The surface that this nanobody covered on its target, a CENP-V/GFA domain-containing protein from Pseudomonadota, ran from a short helix along a strand and into a loop. It offered backbone groups for hydrogen bonding, a hydrophobic patch and several acidic side chains. All structures and binding effects described here came from a structure prediction model, not from laboratory measurement.

Target sequence: MSEKYFATGQCLCGKISYTIFAPPRVMSQCHCDDCRKATGTGHASNAFFKQQDVQIIGEPRSYDSVADSGSIVTRYFCPVCGSLLFGALGGIKNVLAVAVGSLDDSSWFKPSVIVYNKRKPHWDFMDPDIPTYAEMPPSVVKK

Starting nanobody: EVQLVESGGGVVQPGGSLRLSCVASRIDFYILNMAWYRQTPGNQRDWLATINFNGNTGYADSVKGRFTVSRDNAKNTVYLQMNSLRPEDTALYYCRDLLGRYWGQGTLVTVSS

Folding the sequences together gives this model.
């Protein structure tokens, strides 16, 4: 039986899929070195959801890295096709970042902030109307 | 810190049944997608089943139709009902938050005559 949902997504090979049952709390883009290397492009685009709103089918694999803040960032990807799907930020419980490129329909994505602009490659053009910070501003996501 | 305690393992004959339990503490259990895994010596842990926060389930092909996962949020407990057990189901069984990183000690299931 289908439930009412907000969004769905999947990895390239389809072995991992997800359904999200509520709108995102925050939408952002990030140019930090880790985000560029993890995505293979000039920035990451993420929508942040309560973990309790994200249903997952399949088994993501994870990779941990240490952010500049000293917090552990965990990125989840498909071990078969390599698609980056989710992220979890250390120190922020019960929030799951969803890589916007994995969504089936991302037309609702409208980021409110761009961070680590000091790391932006010249070729990675961004919307000038979005509030932009050289580094990370104070967190606005509450637990 | 997260604590996971698996129990209910034991020795059963082929064709038999066991029900495993996993009690989770120090986490907001009701919001988690919980999963069961098993491991034989010298191998990686294999995913078996997931039960999402909303009760939706998924199974690996090797156990589909024989194993059933369920949850009791009031008791912070996830269960694995294992039916029609085979000798190849002999393994150490673990539960975990699907996206977590912490493992318990596991519970041993031995299927032999």

Numbering is sequential along each chain and follows no antibody scheme. At the start, the binder's first two binding loops, CDR1 and CDR2, lay along target residues Gln52 to Ile56. In CDR3, Leu98 and Leu99 together covered the target's Ile56, Pro60, Tyr76 and Leu96.

## Round 1: Y30W/F53W

The double mutation Y30W/F53W ranked lower than the starting design. Binder Tyr30 had only grazed target Gln52, whereas Phe53 in CDR2 had rested against the target's Phe21 and Gln52 to Gln55. Tryptophan may have been too bulky there, but the variant could not be placed reliably.

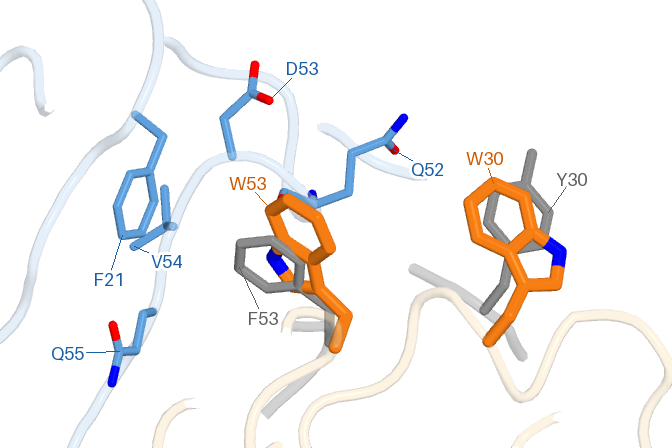
F53W and Y30W near target Phe21 and Gln52 to Gln55, with old side chains in gray, new ones in orange and target residues in blue. The close-ups each come from a single predicted structure, whose polar contacts are dashed; the description keeps to bonds found in a majority of the models.

## Round 2: I31R/F53H/N56H

With I31R/F53H/N56H, predicted affinity decreased. Binder Ile31 had touched target Gln52 and Asn94, and binder Asn56 had hydrogen-bonded to target Gln55. Making both Ile31 and Phe53 more polar plausibly cost the binder some packing, although no dependable pose emerged to confirm this.

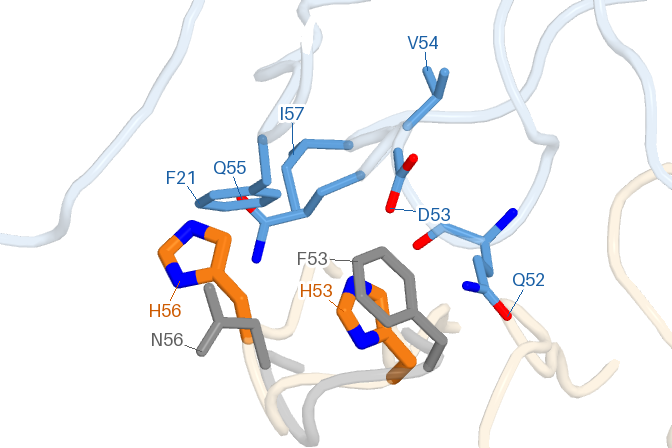
F53H and N56H beside target Phe21, Gln52 to Gln55 and Ile57.

## Round 3: N33Y/N52H/F53W

N33Y/N52H/F53W scored below the starting design. The binder's Asn33 and Asn52 had hydrogen-bonded to the backbone of target Val54 and Ile56, respectively. Small amides suit such a close approach to a strand, and aromatic rings may have crowded it. The new contacts remained uncertain.

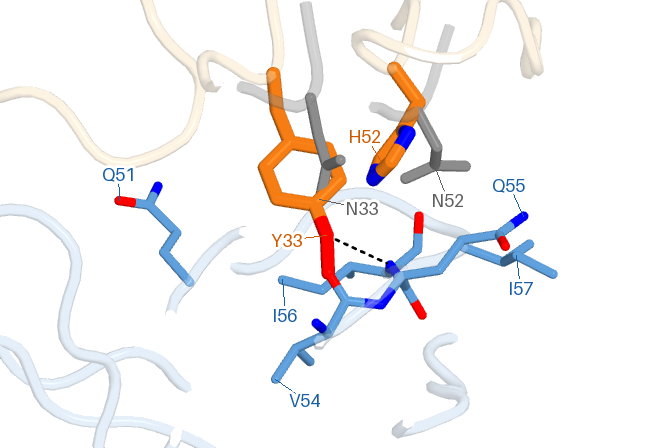
N33Y and N52H with target Gln51 and Val54 to Ile57.

## Round 4: I31T/R101M

The pair I31T/R101M was predicted to be deleterious, leaving the starting design as the current lead. Arg101 in CDR3 had formed a salt bridge with target Asp64 and a hydrogen bond to target Thr74. Methionine lacks that charge, and threonine offers less nonpolar surface than the binder's Ile31 did. Neither effect was tested alone, and the pose was unresolved.

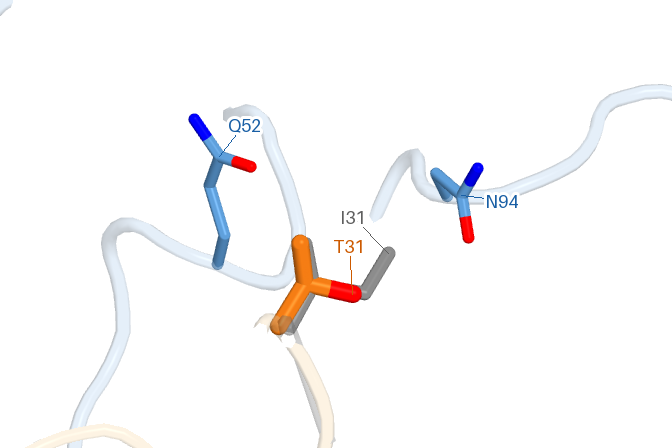
I31T next to target Gln52 and Asn94.

## Round 5: L32V/N33L

The CDR1 mutations L32V/N33L ranked far higher, and the variant became the current lead. Binder Leu33 gave up the asparagine's hydrogen bond to the backbone of target Val54 and packed against target Ile56. Binder Val32 settled against target Gln51 and Gln52, where leucine had only brushed Gln51.

The whole nanobody also shifted. Its framework Trp47 gained contact with target Ile57 and Gly58, and its Thr50 made a backbone hydrogen bond to target Gln55. Meanwhile, binder Ile31 lost its contacts and binder Asn52 released the backbone of target Ile56. An aliphatic partner for Ile56 may have encouraged the better seating, but the credit belonged to the pair.

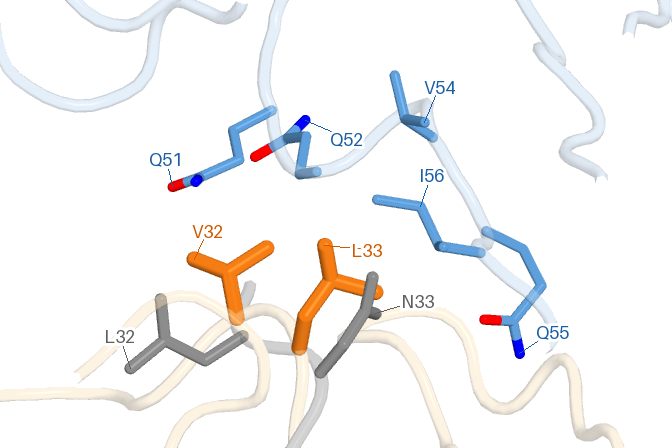
N33L and L32V facing target Gln51, Gln52 and Val54 to Ile56.

## Round 6: L98P/L99V

L98P/L99V made the nanobody much less likely to bind, by the model. In the current lead, Leu98 lay on target Ile56, Glu59 and Pro60. Binder Leu99 touched target Ile56, Tyr76 and Leu96, with its backbone hydrogen-bonded to Tyr76. Proline restricts the backbone and valine has a shorter reach, so CDR3 may have fitted this patch poorly. No reliable complex was obtained.

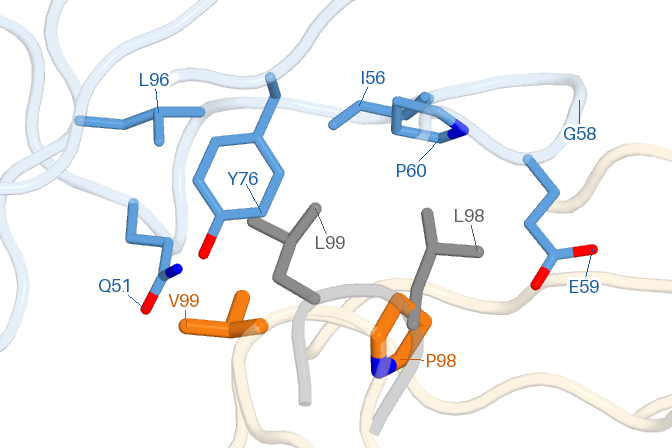
L99V and L98P with target Ile56, Glu59, Pro60, Tyr76 and Leu96.

## Round 7: T50V/L99F

After T50V/L99F, predicted affinity decreased sharply. Valine kept the shape of binder Thr50 but removed its hydroxyl near target Gln55, while phenylalanine put a rigid ring where binder Leu99 had met target Tyr76 and Leu96. The geometry was left in doubt, but lost polarity or added bulk could have been responsible.

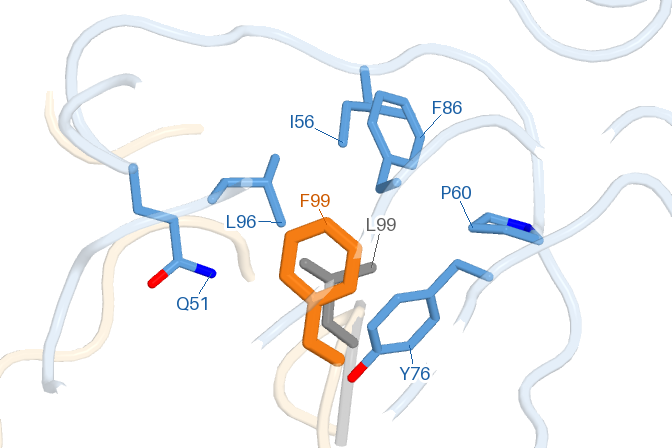
L99F among target Ile56, Pro60, Tyr76, Phe86 and Leu96.

## Round 8: T50Y/T57Q

In CDR2, T50Y/T57Q scored far below the current lead. Binder Thr50 had sat close enough to bond to target Gln55 through its backbone, whereas binder Thr57 only skimmed target Gln55 and Ile57. Larger side chains may have pushed CDR2 off this strand, though the model settled on no clear arrangement.

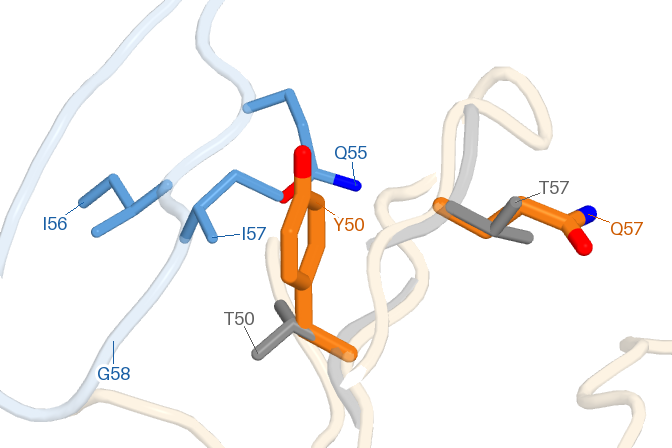
T50Y and T57Q along target Gln55 to Gly58.

## Round 9: T50R/G58S

T50R/G58S was predicted to be strongly deleterious. Binder Gly58 had made only glancing contact with target Gln55 and Ile57, and neither new side chain could be located with confidence. Valine, tyrosine and arginine at binder position 50 had now all accompanied large losses. This suggested a preference for a small polar residue, although each had come with another mutation.

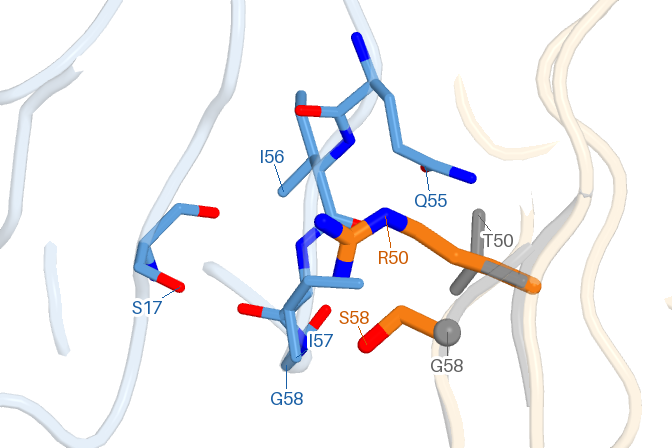
T50R and G58S near target Ser17 and Gln55 to Gly58.

## Round 10: I31E/V32Q

With I31E/V32Q, predicted affinity increased, and both mutations were carried forward. Binder Ile31 had lacked a steady partner since the shift in pose, but glutamate reached target Asn94, packing against it and forming a hydrogen bond. Binder Gln32 gave up valine's packing on target Gln51 and Gln52, keeping only a light touch on Gln51. A carboxylate is a good acceptor for an amide, so the new bond may have outweighed that loss.

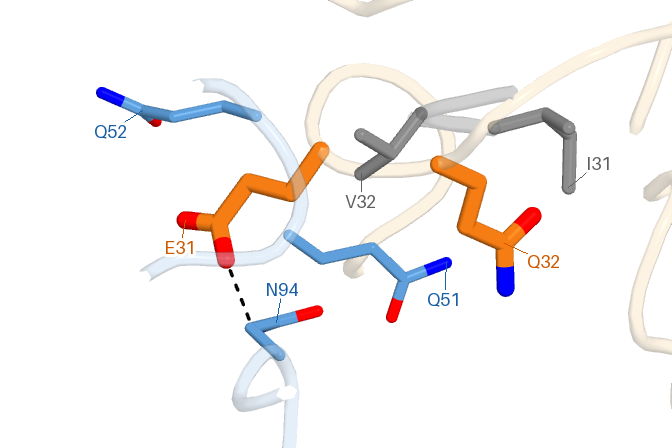
V32Q and I31E beside target Gln51, Gln52 and Asn94.

## Round 11: Y30D/F53P/N54Q

The triple mutant Y30D/F53P/N54Q scored above the current lead and replaced it. By this stage binder Phe53 packed only on target Gln52, a contact that the smaller proline preserved. Binder Gln54 kept the asparagine's hydrogen bonds to target Asp53 and the Gln52 backbone, though not its packing on Gln52. Binder position 30 had no steady partner before or after.

Elsewhere, binder Gln32 gained a hydrogen bond to target Gln51, and binder Leu33 extended its packing to target Gln51 and Gln55. Binder Asn52 lost a bond to the backbone of target Gln52. The mutated residues' own contacts did not explain the gain, which may have come from a reseating of the loops.

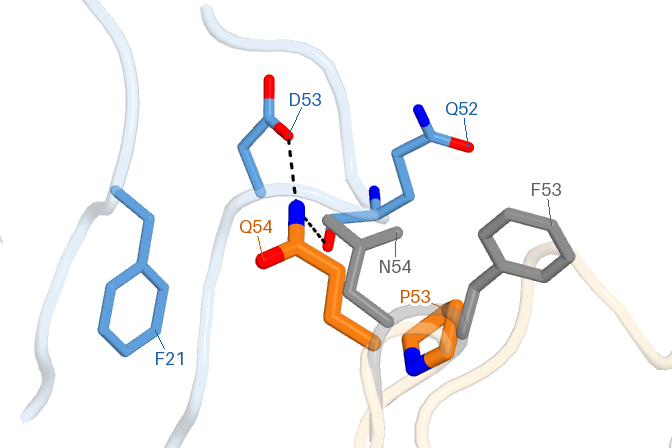
N54Q and F53P with target Phe21, Gln52 and Asp53.

## Round 12: T57I/R96T/L99Q

T57I/R96T/L99Q ranked far lower than the current lead. Binder Thr57 had been marginal to the interface, but binder Arg96 had formed a salt bridge with target Glu59, which threonine could not replace. Glutamine also introduced a polar amide where binder Leu99 had lain against target Tyr76. Either CDR3 change could have been costly, and the variant had no well-defined pose.

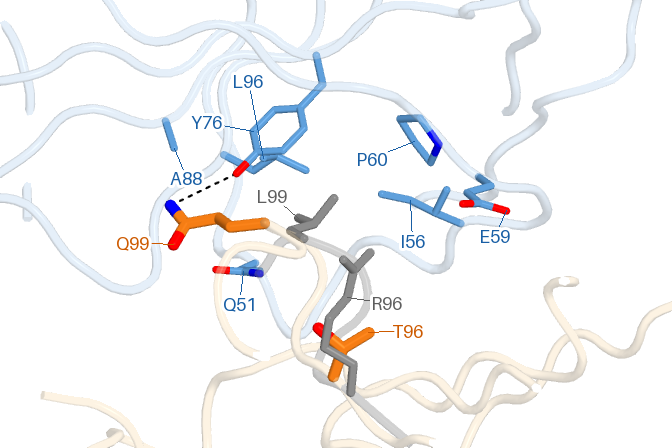
L99Q and R96T near target Ile56, Glu59, Pro60, Tyr76 and Leu96.

## Round 13: P53G/L99V

P53G/L99V brought a large decrease in predicted affinity. Binder Val99 kept the backbone hydrogen bond and packing with target Tyr76, and also touched target Gln51 and Leu96. Binder Gly53, however, nearly lost contact with target Gln52, and its neighbor Gln54 no longer bonded to that residue's backbone.

Other contacts rearranged, with binder Glu31 trading its bond to target Gln51 for one to Asn94. Glycine may have loosened a loop that proline had stiffened, but the mixed gains and losses did not account for so large a drop.

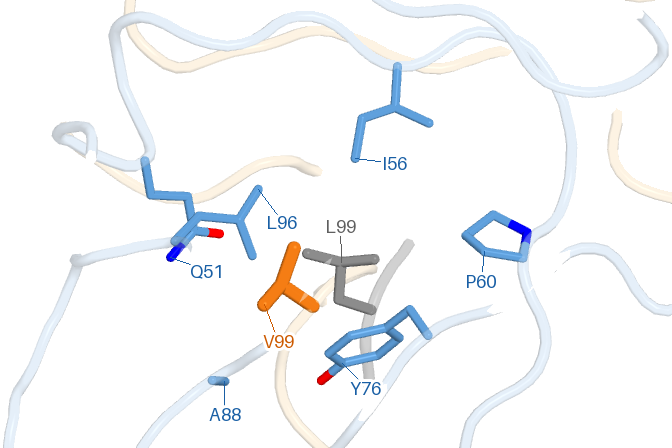
L99V among target Gln51, Ile56, Pro60, Tyr76 and Leu96.

## Round 14: E31Q/L33N/P53I

The E31Q/L33N/P53I variant was, by the model, much less likely to bind. Restoring asparagine at binder position 33 removed the leucine that had packed on target Gln51, Gln55 and Ile56, and the result was consistent with round 5. Yet the binder also lost Glu31's charge beside target Asn94 and Pro53's rigidity beside target Gln52. With no trustworthy pose, the cause stayed open.

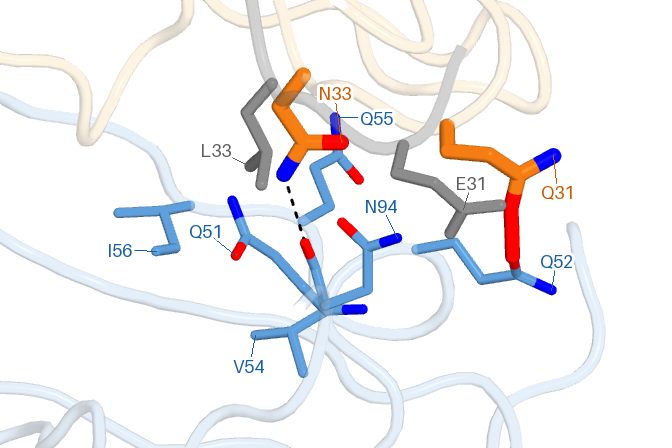
L33N and E31Q facing target Gln51, Gln55, Ile56 and Asn94.

## Round 15: I51H/T57Y

I51H/T57Y scored far below the current lead. Both binder residues had scarcely touched target Gln55, so their contacts offered little explanation, and the variant's placement was unclear. Ile51 usually points into a nanobody's core, where histidine might have disturbed the support for CDR2.

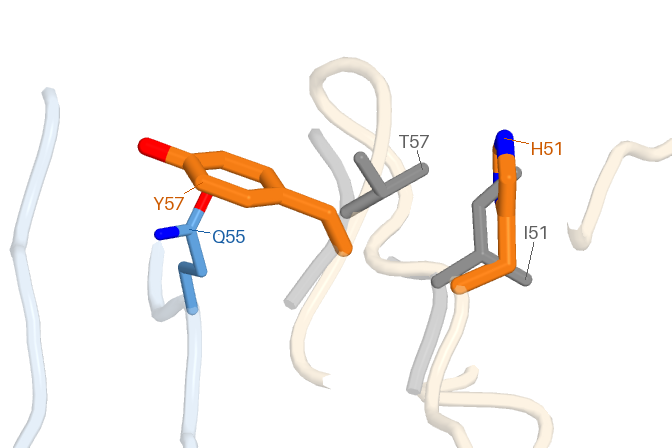
T57Y and I51H near target Gln55.

## Round 16: N56Y/R101S

N56Y/R101S was predicted to be neutral and was not carried forward. Like the asparagine before it, binder Tyr56 packed on target Phe21 and Gln55 and made a backbone hydrogen bond to Gln55. Binder Ser101 lost the salt bridge to target Asp64. Either that bridge contributed little, or the tyrosine made up for it.

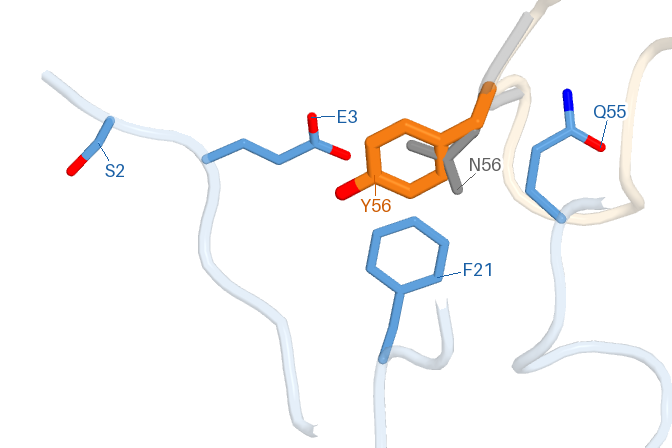
N56Y with target Ser2, Glu3, Phe21 and Gln55.

## What the predictions favored

The best design was the lead from round 11, which combined Y30D/I31E/L32Q/N33L/F53P/N54Q. It ranked far higher than the start, and its interface was modelled with confidence.

Final nanobody: EVQLVESGGGVVQPGGSLRLSCVASRIDFDEQLMAWYRQTPGNQRDWLATINPQGNTGYADSVKGRFTVSRDNAKNTVYLQMNSLRPEDTALYYCRDLLGRYWGQGTLVTVSS

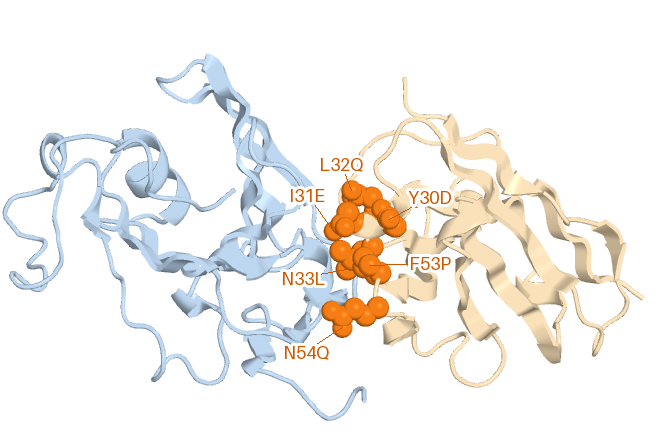
The whole final complex, with the target in pale blue, the binder in pale orange and side chains that differ from the start as orange spheres.

Because mutations always came in groups, preferences at single positions remained inferences. The predictions favored a hydrophobic center, with binder Leu33 and Leu98 on target Ile56, binder Leu99 on target Tyr76, and binder Trp47 across target Ile57 to Glu59. Beside it, binder Arg96 supplied a positive charge for Glu59.

Around that center they favored polar partners. The binder's small Thr50 and Asn52 hydrogen-bonded to the target strand at Gln55 and Val54. Its longer Glu31, Gln32 and Gln54 engaged the target helix from Gln51 to Asp53, with a compact, rigid Pro53 alongside, and its Asp28 bonded to target Asn94. Binder positions 56 and 101 tolerated a joint change to tyrosine and serine.

The predictions argued against bulky side chains at binder positions 50 and 57, glycine at 53, a return to asparagine at 33, and replacing Leu99 with a shorter, aromatic or polar residue.